Mutating a nanobody against a TetR family regulator

The target was a bacterial transcriptional regulator of the TetR family.

Target sequence: MPEDSVEHAVGDGLLLLHEDFRNPVLRARGAAWGTVLARALGRPLHADEAEGVRLGCQLARVWQGALVWWAFTREGAPRVALKTALEDWLRTAGY

Starting nanobody, numbered sequentially along the chain: QVQLQESGGGLVQAGGSLRLSCAASGNPDDLRILGWYRQAPGKEREFVAAIRRGGSANYADSVKGRFTISRDNAKNTVYLQMNSLKPEDTAVYYCASLFGFYWGQGTQVTVSS

Structure prediction before any mutation:
């Protein structure tokens, strides 16, 4: 894989994310999507909806962090990296 | 790898009961939390209930008091007891591992009025 090609793809991705943060409409859409994701991730974990959303927010951060680090390392399949990170979170959180 | 196989679906009159089973096998780490989801025609999949290995469970508001999830850890089987069934409970019911990494094929539940 050409190093130029990979470096440009990572750089372009960071530029696009930067524009999302600067655009109020895109920021609002991202925040709304994040809430939906957190609710979905947390529902199986807790009967109280507010606590489920709190846990789901933690999981959403772990999810995205795992994919970012996989994108830098490219070790193994991204599905495996994600699953490992989420399982580590479950053990730490007492699940 | 995890395998999940649902059974127990069928046709039942409103007010009736059904018991669904999900036979699970595979890595125990993937089986610590198992749940039931359902999808009615034309609707998004929705959470029904989940149960931890230790037996604690949580439910969607729409099924609380009518559905009971349980598990037999020796048989690696999860059950969904569905009582006081309503036509709006009609859906394909899926057994799933936490976060949706593994899903069963689904079992149809049809509640007639």
């Amino acid at each position: 894989m050409p190093e130029d090609s990979v470096e440009h793809a990572v750089g372009d991705g960071l530029l696009l994310l930067h524009e999302d943060f600067r655009n109020p409409v895109l920021r609002a859409r991202g925040a709304a999507w994040g809430t939906v994701l957190a609710r979905a991730l947390g529902r199986p974990l807790h009967a109280d909806e507010a606590e489920g959303v709190r846990l789901g927010c933690q999981l959403a951060r772990v999810w995205q962090g795992a994919l970012v680090w996989w994108a830098f390392t490219r070790e193994g399949a991204p599905r495996v990296a994600l699953k490992t990170a989420l399982e580590d979170w479950l053990r730490t959180a007492g699940y | 790898q995890v395998q999940l196989q649902e059974s127990g679906g069928g046709l039942v009159q409103a007010g009736g009961s059904l018991r669904l089973s999900c036979a699970a096998s595979g890595n125990p780490d993937d089986l610590r939390i198992l749940g039931w989801y359902r999808q009615a025609p034309g609707k998004e999949r929705e959470f029904v209930a989940a149960i931890r290995r230790g037996g604690s469970a949580n439910y969607a508001d729409s099924v609380k008091g009518r559905f009971t999830i349980s598990r037999d850890n020796a048989k690696n089987t999860v059950y969904l007891q569905m009582n006081s069934l309503k036509p709006e409970d009609t859906a394909v019911y899926y057994c799933a591992s936490l976060f949706g990494f593994y899903w069963g094929q689904g079992t149809q539940v049809t509640v007639s009025s």

Every structure, and every gain, loss or lack of effect described here, was computed rather than measured.

The first design combined Pro28Glu in CDR1 with Phe101Trp in CDR3. Pro28 had no lasting contact, while Phe101 lay against the target's helical residues Arg79, Leu82, Lys83 and Leu86. Predicted affinity rose, and this design became the template for further mutations. Glu28 stayed free, Trp101 kept the same partners, and binder Arg32 traded a hydrogen bond to target Tyr95 for a salt bridge with Glu87. The larger ring may have covered the helix better, although neither mutation was tested alone.

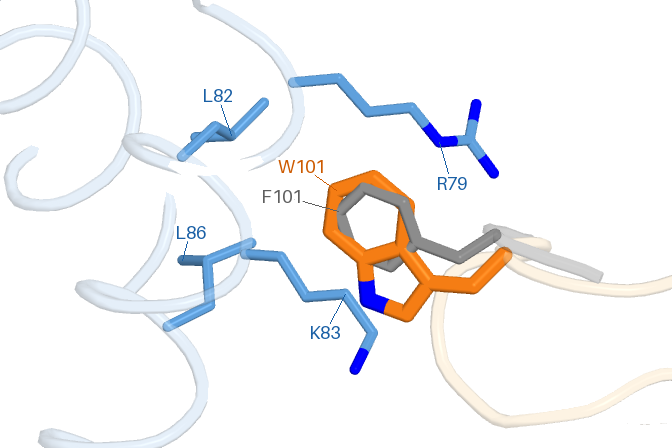
Phe101Trp beside target Arg79, Leu82, Lys83 and Leu86, with the old side chain gray, the new one orange and target residues blue. Only one of the repeated predictions is pictured each time, with dashes for its possible hydrogen bonds; the text follows the consensus of the predictions, so the two can differ.

Arg32Lys, Phe99Tyr and Tyr102Ser came next. Arg32 touched target Glu87, Leu90 and Tyr95, Phe99 sat among Leu41, Leu59, Leu86 and Leu90, and Tyr102 grazed Lys83. The design ranked far lower than the template and could not be placed reliably. One possible cause was the cost of burying a hydroxyl among leucines.

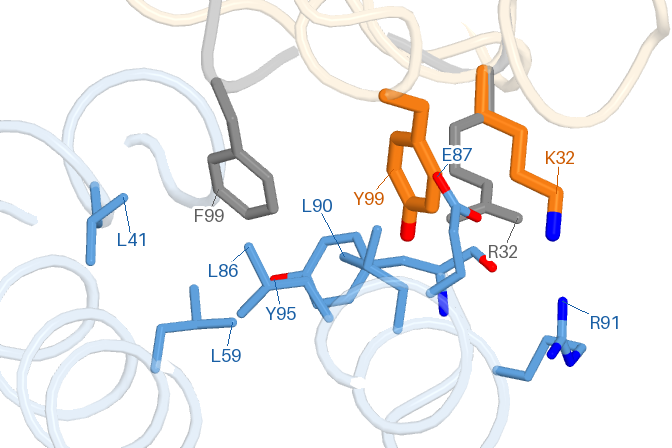
Phe99Tyr and Arg32Lys overlaid on the template pose, near target Leu41, Leu59 and Glu87.

Asp29Glu and Asp30Glu lengthened two CDR1 acids paired with target Arg91 and Lys83, respectively, while Trp101Tyr changed the ring lying along the helix. Together they were predicted to impair binding. Both salt bridges survived, and Tyr101 added hydrogen bonds to target Arg79 but lost Leu82 and Leu86. The new polar contacts perhaps could not repay the lost hydrophobic packing.

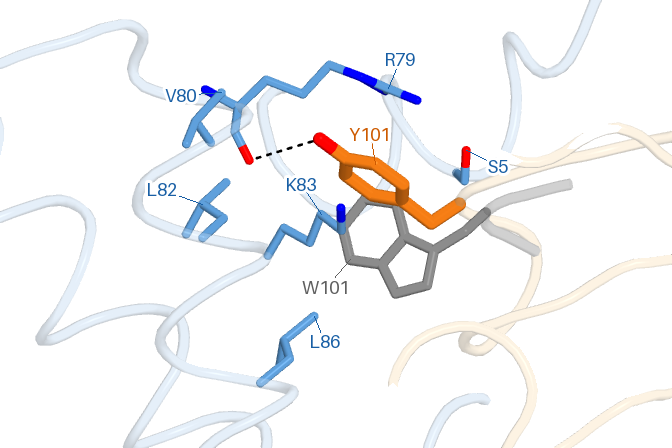
Trp101Tyr with target Arg79, Leu82, Lys83 and Leu86.

The fourth design joined Asp29Leu to the CDR2 mutations Arg52Asn and Tyr59Thr. Asp29 paired with target Arg91, Arg52 rested on Tyr95, and the backbone of Tyr59 hydrogen-bonded to Arg43. Predicted affinity fell sharply. No dependable complex emerged, so the contacts could not explain the loss.

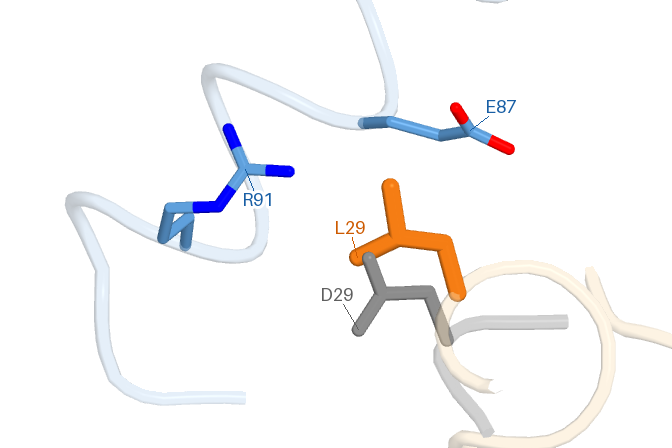
Asp29Leu with target Glu87 and Arg91.

Gly54Ser altered a CDR2 residue with no regular partner, and Leu98Asn replaced a CDR3 side chain touching target Pro44, Leu45 and Leu90. The pair was predicted to be neutral and was not kept. Asn98 only brushed target Leu86 and Leu90, while binder Arg32 and Arg53 gained hydrogen bonds to the backbone of target Tyr95, possibly offsetting the reduced packing.

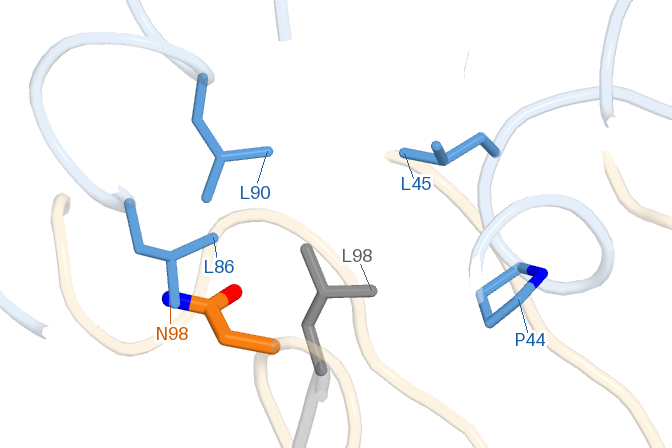
Leu98Asn with target Pro44, Leu45, Leu86 and Leu90.

Asn58Arg was then paired with Tyr102Ile. Asn58, in CDR2, hydrogen-bonded to the target backbone at Arg43, Pro44 and Ala47, whereas Tyr102 hardly reached Lys83. This design was far inferior by the score, and its position was uncertain. A long arginine probably could not reproduce the short amide's bonding geometry, though Ile102 may have contributed.

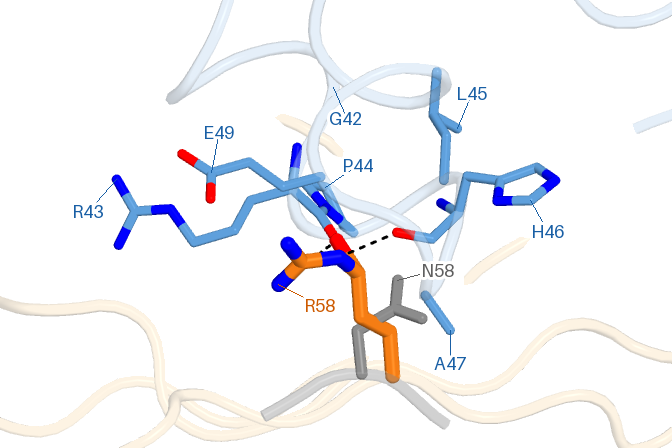
Asn58Arg with target Arg43, Pro44, His46 and Ala47.

Ile33Pro and Leu98Gly replaced two aliphatic residues, one in CDR1 against target Tyr95 and the other against Pro44, Leu45 and Leu90. They were predicted to be strongly deleterious, leaving no credible binding mode. Besides changing the packing, proline restricts a backbone and glycine loosens it, so either might have distorted its loop.

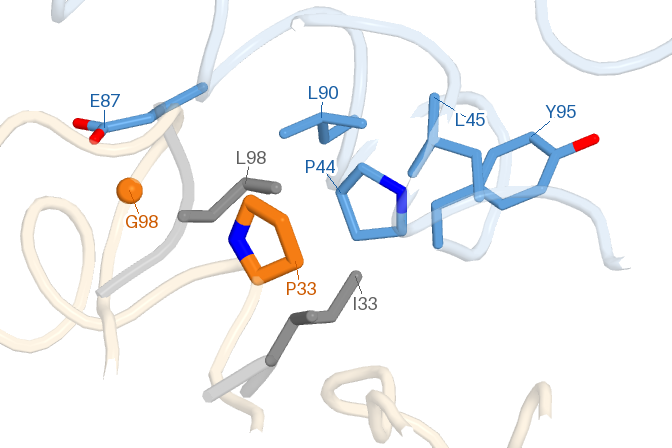
Ile33Pro and Leu98Gly with target Pro44, Leu45, Leu90 and Tyr95.

The eighth design changed CDR1 through Asp30Asn, Arg32Ile and Ile33Lys. Asp30 and Arg32 formed salt bridges with target Lys83 and Glu87, and Ile33 touched Tyr95. It ranked far lower, without a trustworthy structure. Removing both charge pairs while putting a charge in a nonpolar position was a plausible cause.

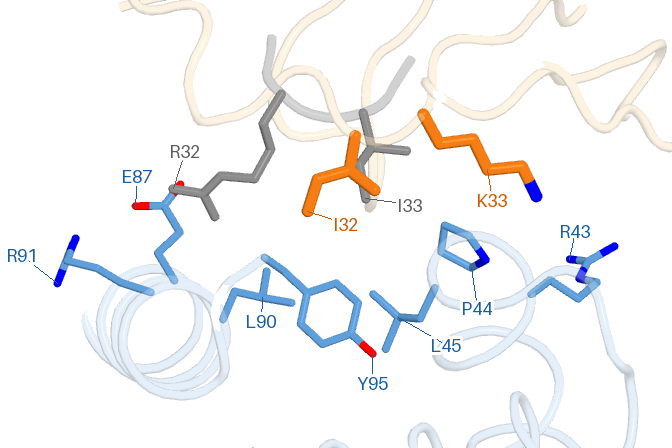
Arg32Ile and Ile33Lys with target Glu87, Leu90 and Tyr95.

Arg32Asn shortened the residue spanning target Glu87, Leu90 and Tyr95, and Asn58Gln lengthened the amide bonded to the backbone around Pro44. Predicted affinity dropped steeply, and the interface was unresolved. The arginine's reach may have been missed, or a single extra methylene may have misaligned the amide.

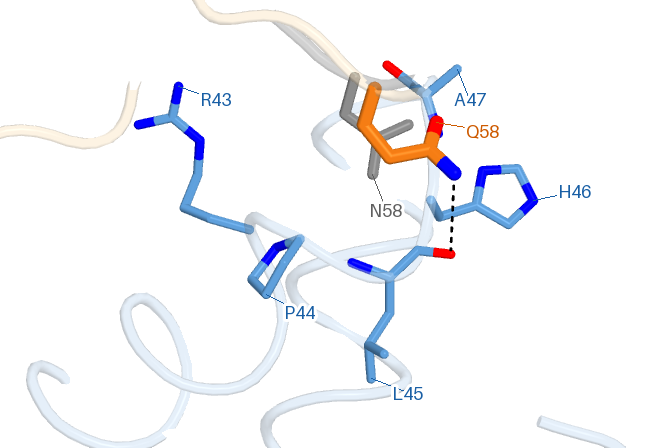
Asn58Gln with target Arg43, Pro44, His46 and Ala47.

Asp29Leu and Arg52Asn returned, now with Ala50Leu in CDR2. The original residues contacted target Arg91, Tyr95 and Pro44, respectively. The combination was predicted to impair binding severely and gave no reliable complex. Leu50 might have crowded the target's proline, but the two mutations shared with the fourth design were also suspects.

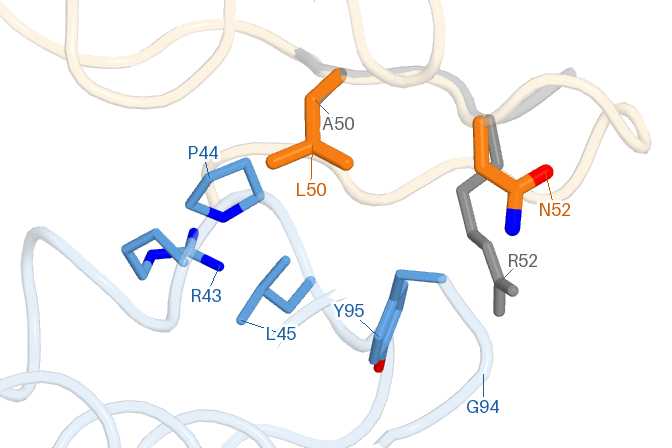
Arg52Asn and Ala50Leu overlaid on the template pose, near target Pro44 and Tyr95.

The next design carried Arg52Gln, Leu98Asn and Phe99Leu. Arg52 lay on target Tyr95, Leu98 on Pro44, Leu45 and Leu90, and Phe99 in the leucine cluster. It ranked higher and became the template. Gln52 retained Tyr95, Asn98 retained Leu90, and Leu99 left the phenylalanine's partners for target Pro44 and Leu45. Binder Arg32 regained its hydrogen bond to Tyr95 but lost its salt bridge, and Trp101 lost a backbone hydrogen bond to target Arg79. Leu99 seemed to take over packing given up at position 98, so the neighbors may have worked as a pair, although Gln52 could share the credit.

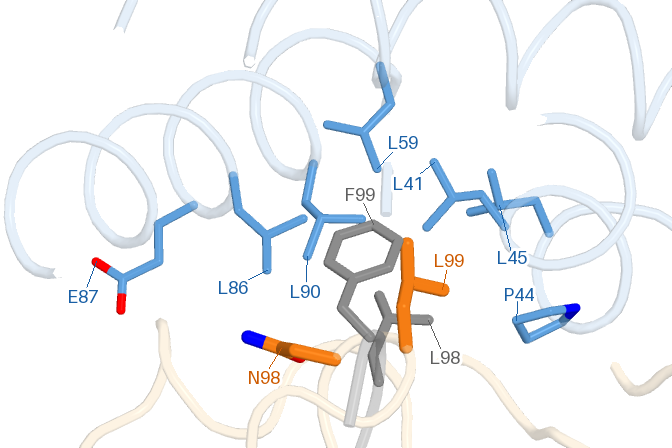
Phe99Leu and Leu98Asn with target Leu41, Pro44, Leu45 and Leu90.

On this template, Arg32Tyr, Ile33Lys and Asn98Val replaced residues that together covered target Leu90, Arg91 and Tyr95. The result was far inferior by the score, with no settled orientation. As in the eighth design, Lys33 brought a charge to a hydrophobic contact, a likely but unisolated liability.

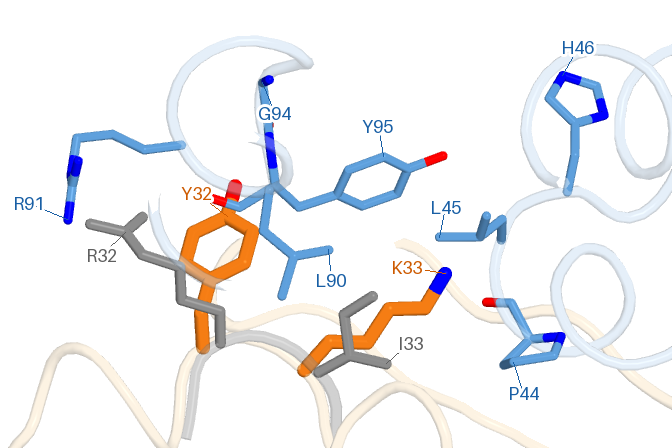
Ile33Lys and Arg32Tyr overlaid on the template pose, near target Leu90, Arg91 and Tyr95.

Asp29Arg and Leu31Phe followed in CDR1. Asp29 paired with target Arg91 but also sat near the like-charged Glu87, and Leu31 had no persistent contact. The mutations were predicted to improve binding, and both entered the template. Arg29 packed against target Glu87 without a salt bridge, Phe31 remained out of steady contact, and binder Gln52 gained a hydrogen bond to the backbone of target Leu45. Relief of repulsion may have outweighed the lost charge pair, or Phe31 may have helped shape the loop.

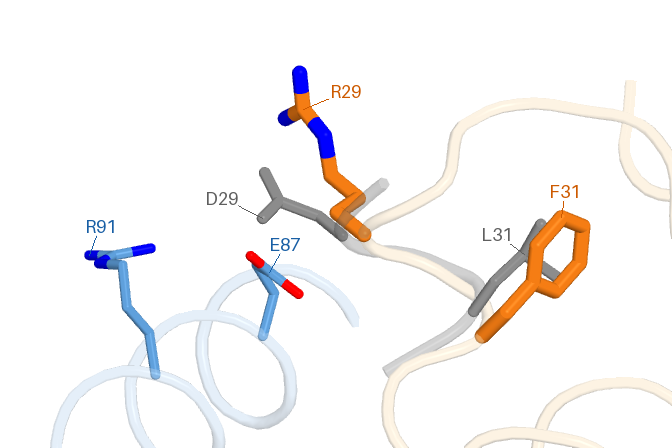
Asp29Arg and Leu31Phe with target Glu87 and Arg91.

Arg32Gly, Tyr59Pro and Asn98Phe were tried together. Arg32 now bridged to target Glu87 again and touched Leu90, Arg91 and Tyr95, Tyr59 had no stable partner, and Asn98 met Leu90. Predicted affinity fell greatly, and no convincing complex formed. Stripping away the arginine's broad contacts could explain this, as could backbone strain from proline or crowding from phenylalanine.

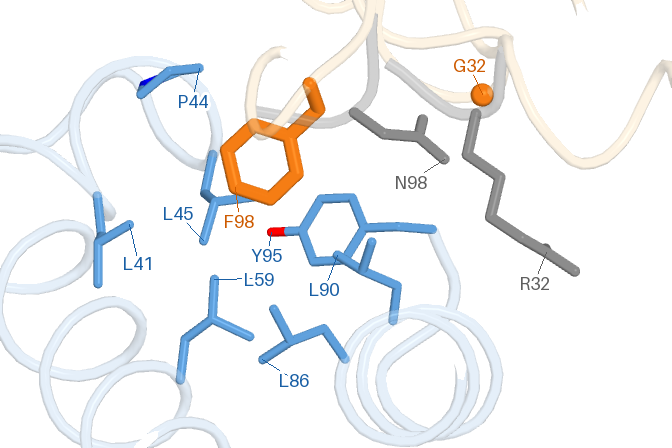
Asn98Phe and Arg32Gly with target Leu45, Leu86, Leu90 and Tyr95.

Ile33Trp and Asn98Trp put large rings where the old residues touched target Tyr95 and Leu90. The design ranked far below the template and lacked a well-defined placement. There was probably too little room for two indoles, despite the hydrophobic surroundings.

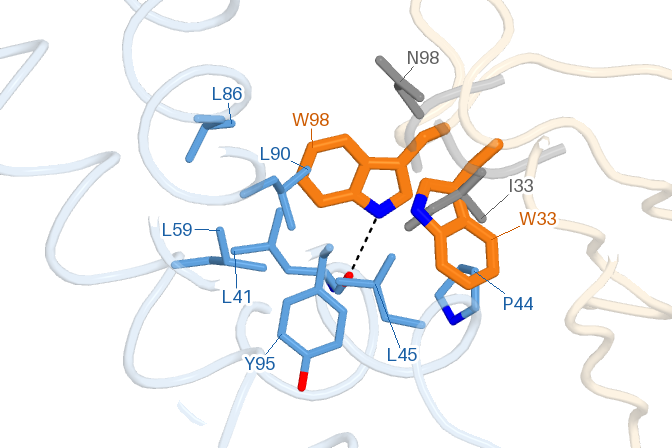
Asn98Trp and Ile33Trp with target Pro44, Leu45, Leu90 and Tyr95.

Asn58Gly and Asn98Pro removed two amides, the first bonded to the target backbone and the second resting on target Leu90. They were predicted to be highly deleterious, and the modelled arrangement was unreliable. Glycine has no side chain to make those hydrogen bonds, and proline may also have bent CDR3.

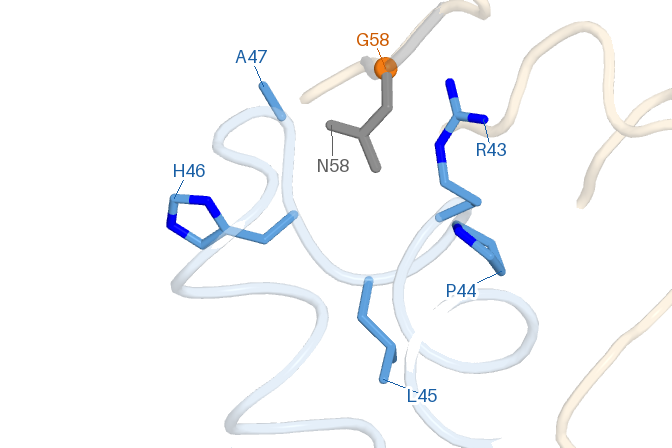
Asn58Gly overlaid on the template pose, near target Arg43, Pro44 and Ala47.

In CDR3, Leu99Arg and Tyr102Asn changed the leucine against target Pro44 and Leu45 and the tyrosine now against Lys83. This design ranked much lower, with no clear binding geometry. A charged group presumably suited the nonpolar patch poorly, though losing the tyrosine could also have mattered.

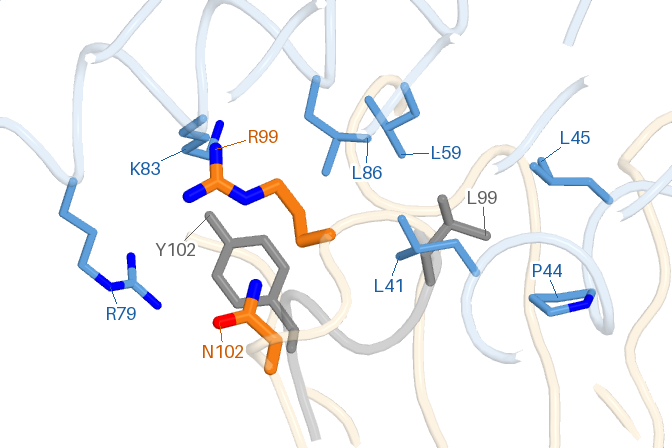
Leu99Arg and Tyr102Asn overlaid on the template pose, near target Pro44, Leu45 and Lys83.

Asp30Ser and Arg53Asp altered a salt-bridge partner of target Lys83 and a CDR2 residue hydrogen-bonded to the backbone of target Tyr95. Predicted affinity fell. Ser30 merely skimmed target Glu87, Asp53 found no lasting partner, and binder Tyr102 lost its packing against Lys83. The two missing polar interactions were the likely cost.

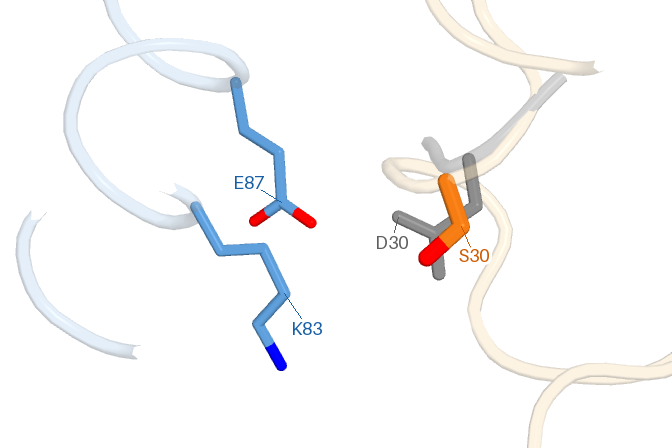
Asp30Ser with target Lys83 and Glu87.

Arg29Trp and Arg32Gln replaced two arginines touching target Glu87, the second also reaching Leu90, Arg91 and Tyr95. The design was inferior by the score. Trp29 lay against target Arg91 and Gln32 kept only Tyr95, suggesting that positive charge near Glu87, or the reach of Arg32, had been useful.

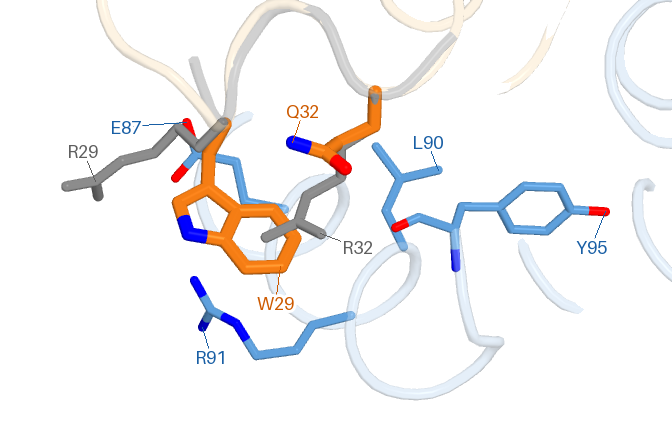
Arg32Gln and Arg29Trp with target Glu87, Leu90, Arg91 and Tyr95.

The best design overall was the thirteenth, carrying Pro28Glu, Asp29Arg, Leu31Phe, Arg52Gln, Leu98Asn, Phe99Leu and Phe101Trp. It ranked far higher than the starting nanobody, and its interface was predicted with moderate confidence.

Final sequence: QVQLQESGGGLVQAGGSLRLSCAASGNERDFRILGWYRQAPGKEREFVAAIQRGGSANYADSVKGRFTISRDNAKNTVYLQMNSLKPEDTAVYYCASNLGWYWGQGTQVTVSS

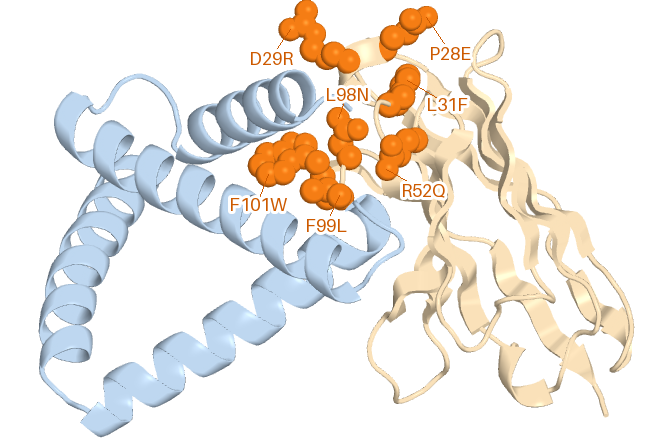
The final complex, with the target pale blue, the binder pale orange and side chains that differ from the start as orange spheres.

Against this target, the predictions favored a CDR3 with tryptophan at 101 along the helix from target Arg79 to Leu86, leucine at 99 against Pro44 and Leu45, and a modestly sized residue such as asparagine at 98. In CDR2 they favored Asn58 for bonding to the target backbone, with Gln52 and Arg53 beside target Tyr95, while Ala50 and the unmutated framework residue Phe47 covered target Pro44. In CDR1 they favored an acid at 30 for target Lys83, arginines at 29 and 32 near Glu87, and isoleucine at 33 against Tyr95.

They disfavored designs that replaced binder Arg32, Asn58 or Tyr102, put charge at 33 or 99, added bulky rings at 33 and 98, or introduced proline or glycine at contact positions. Because the mutations always came in groups, these preferences were firmer for combinations than for any single residue.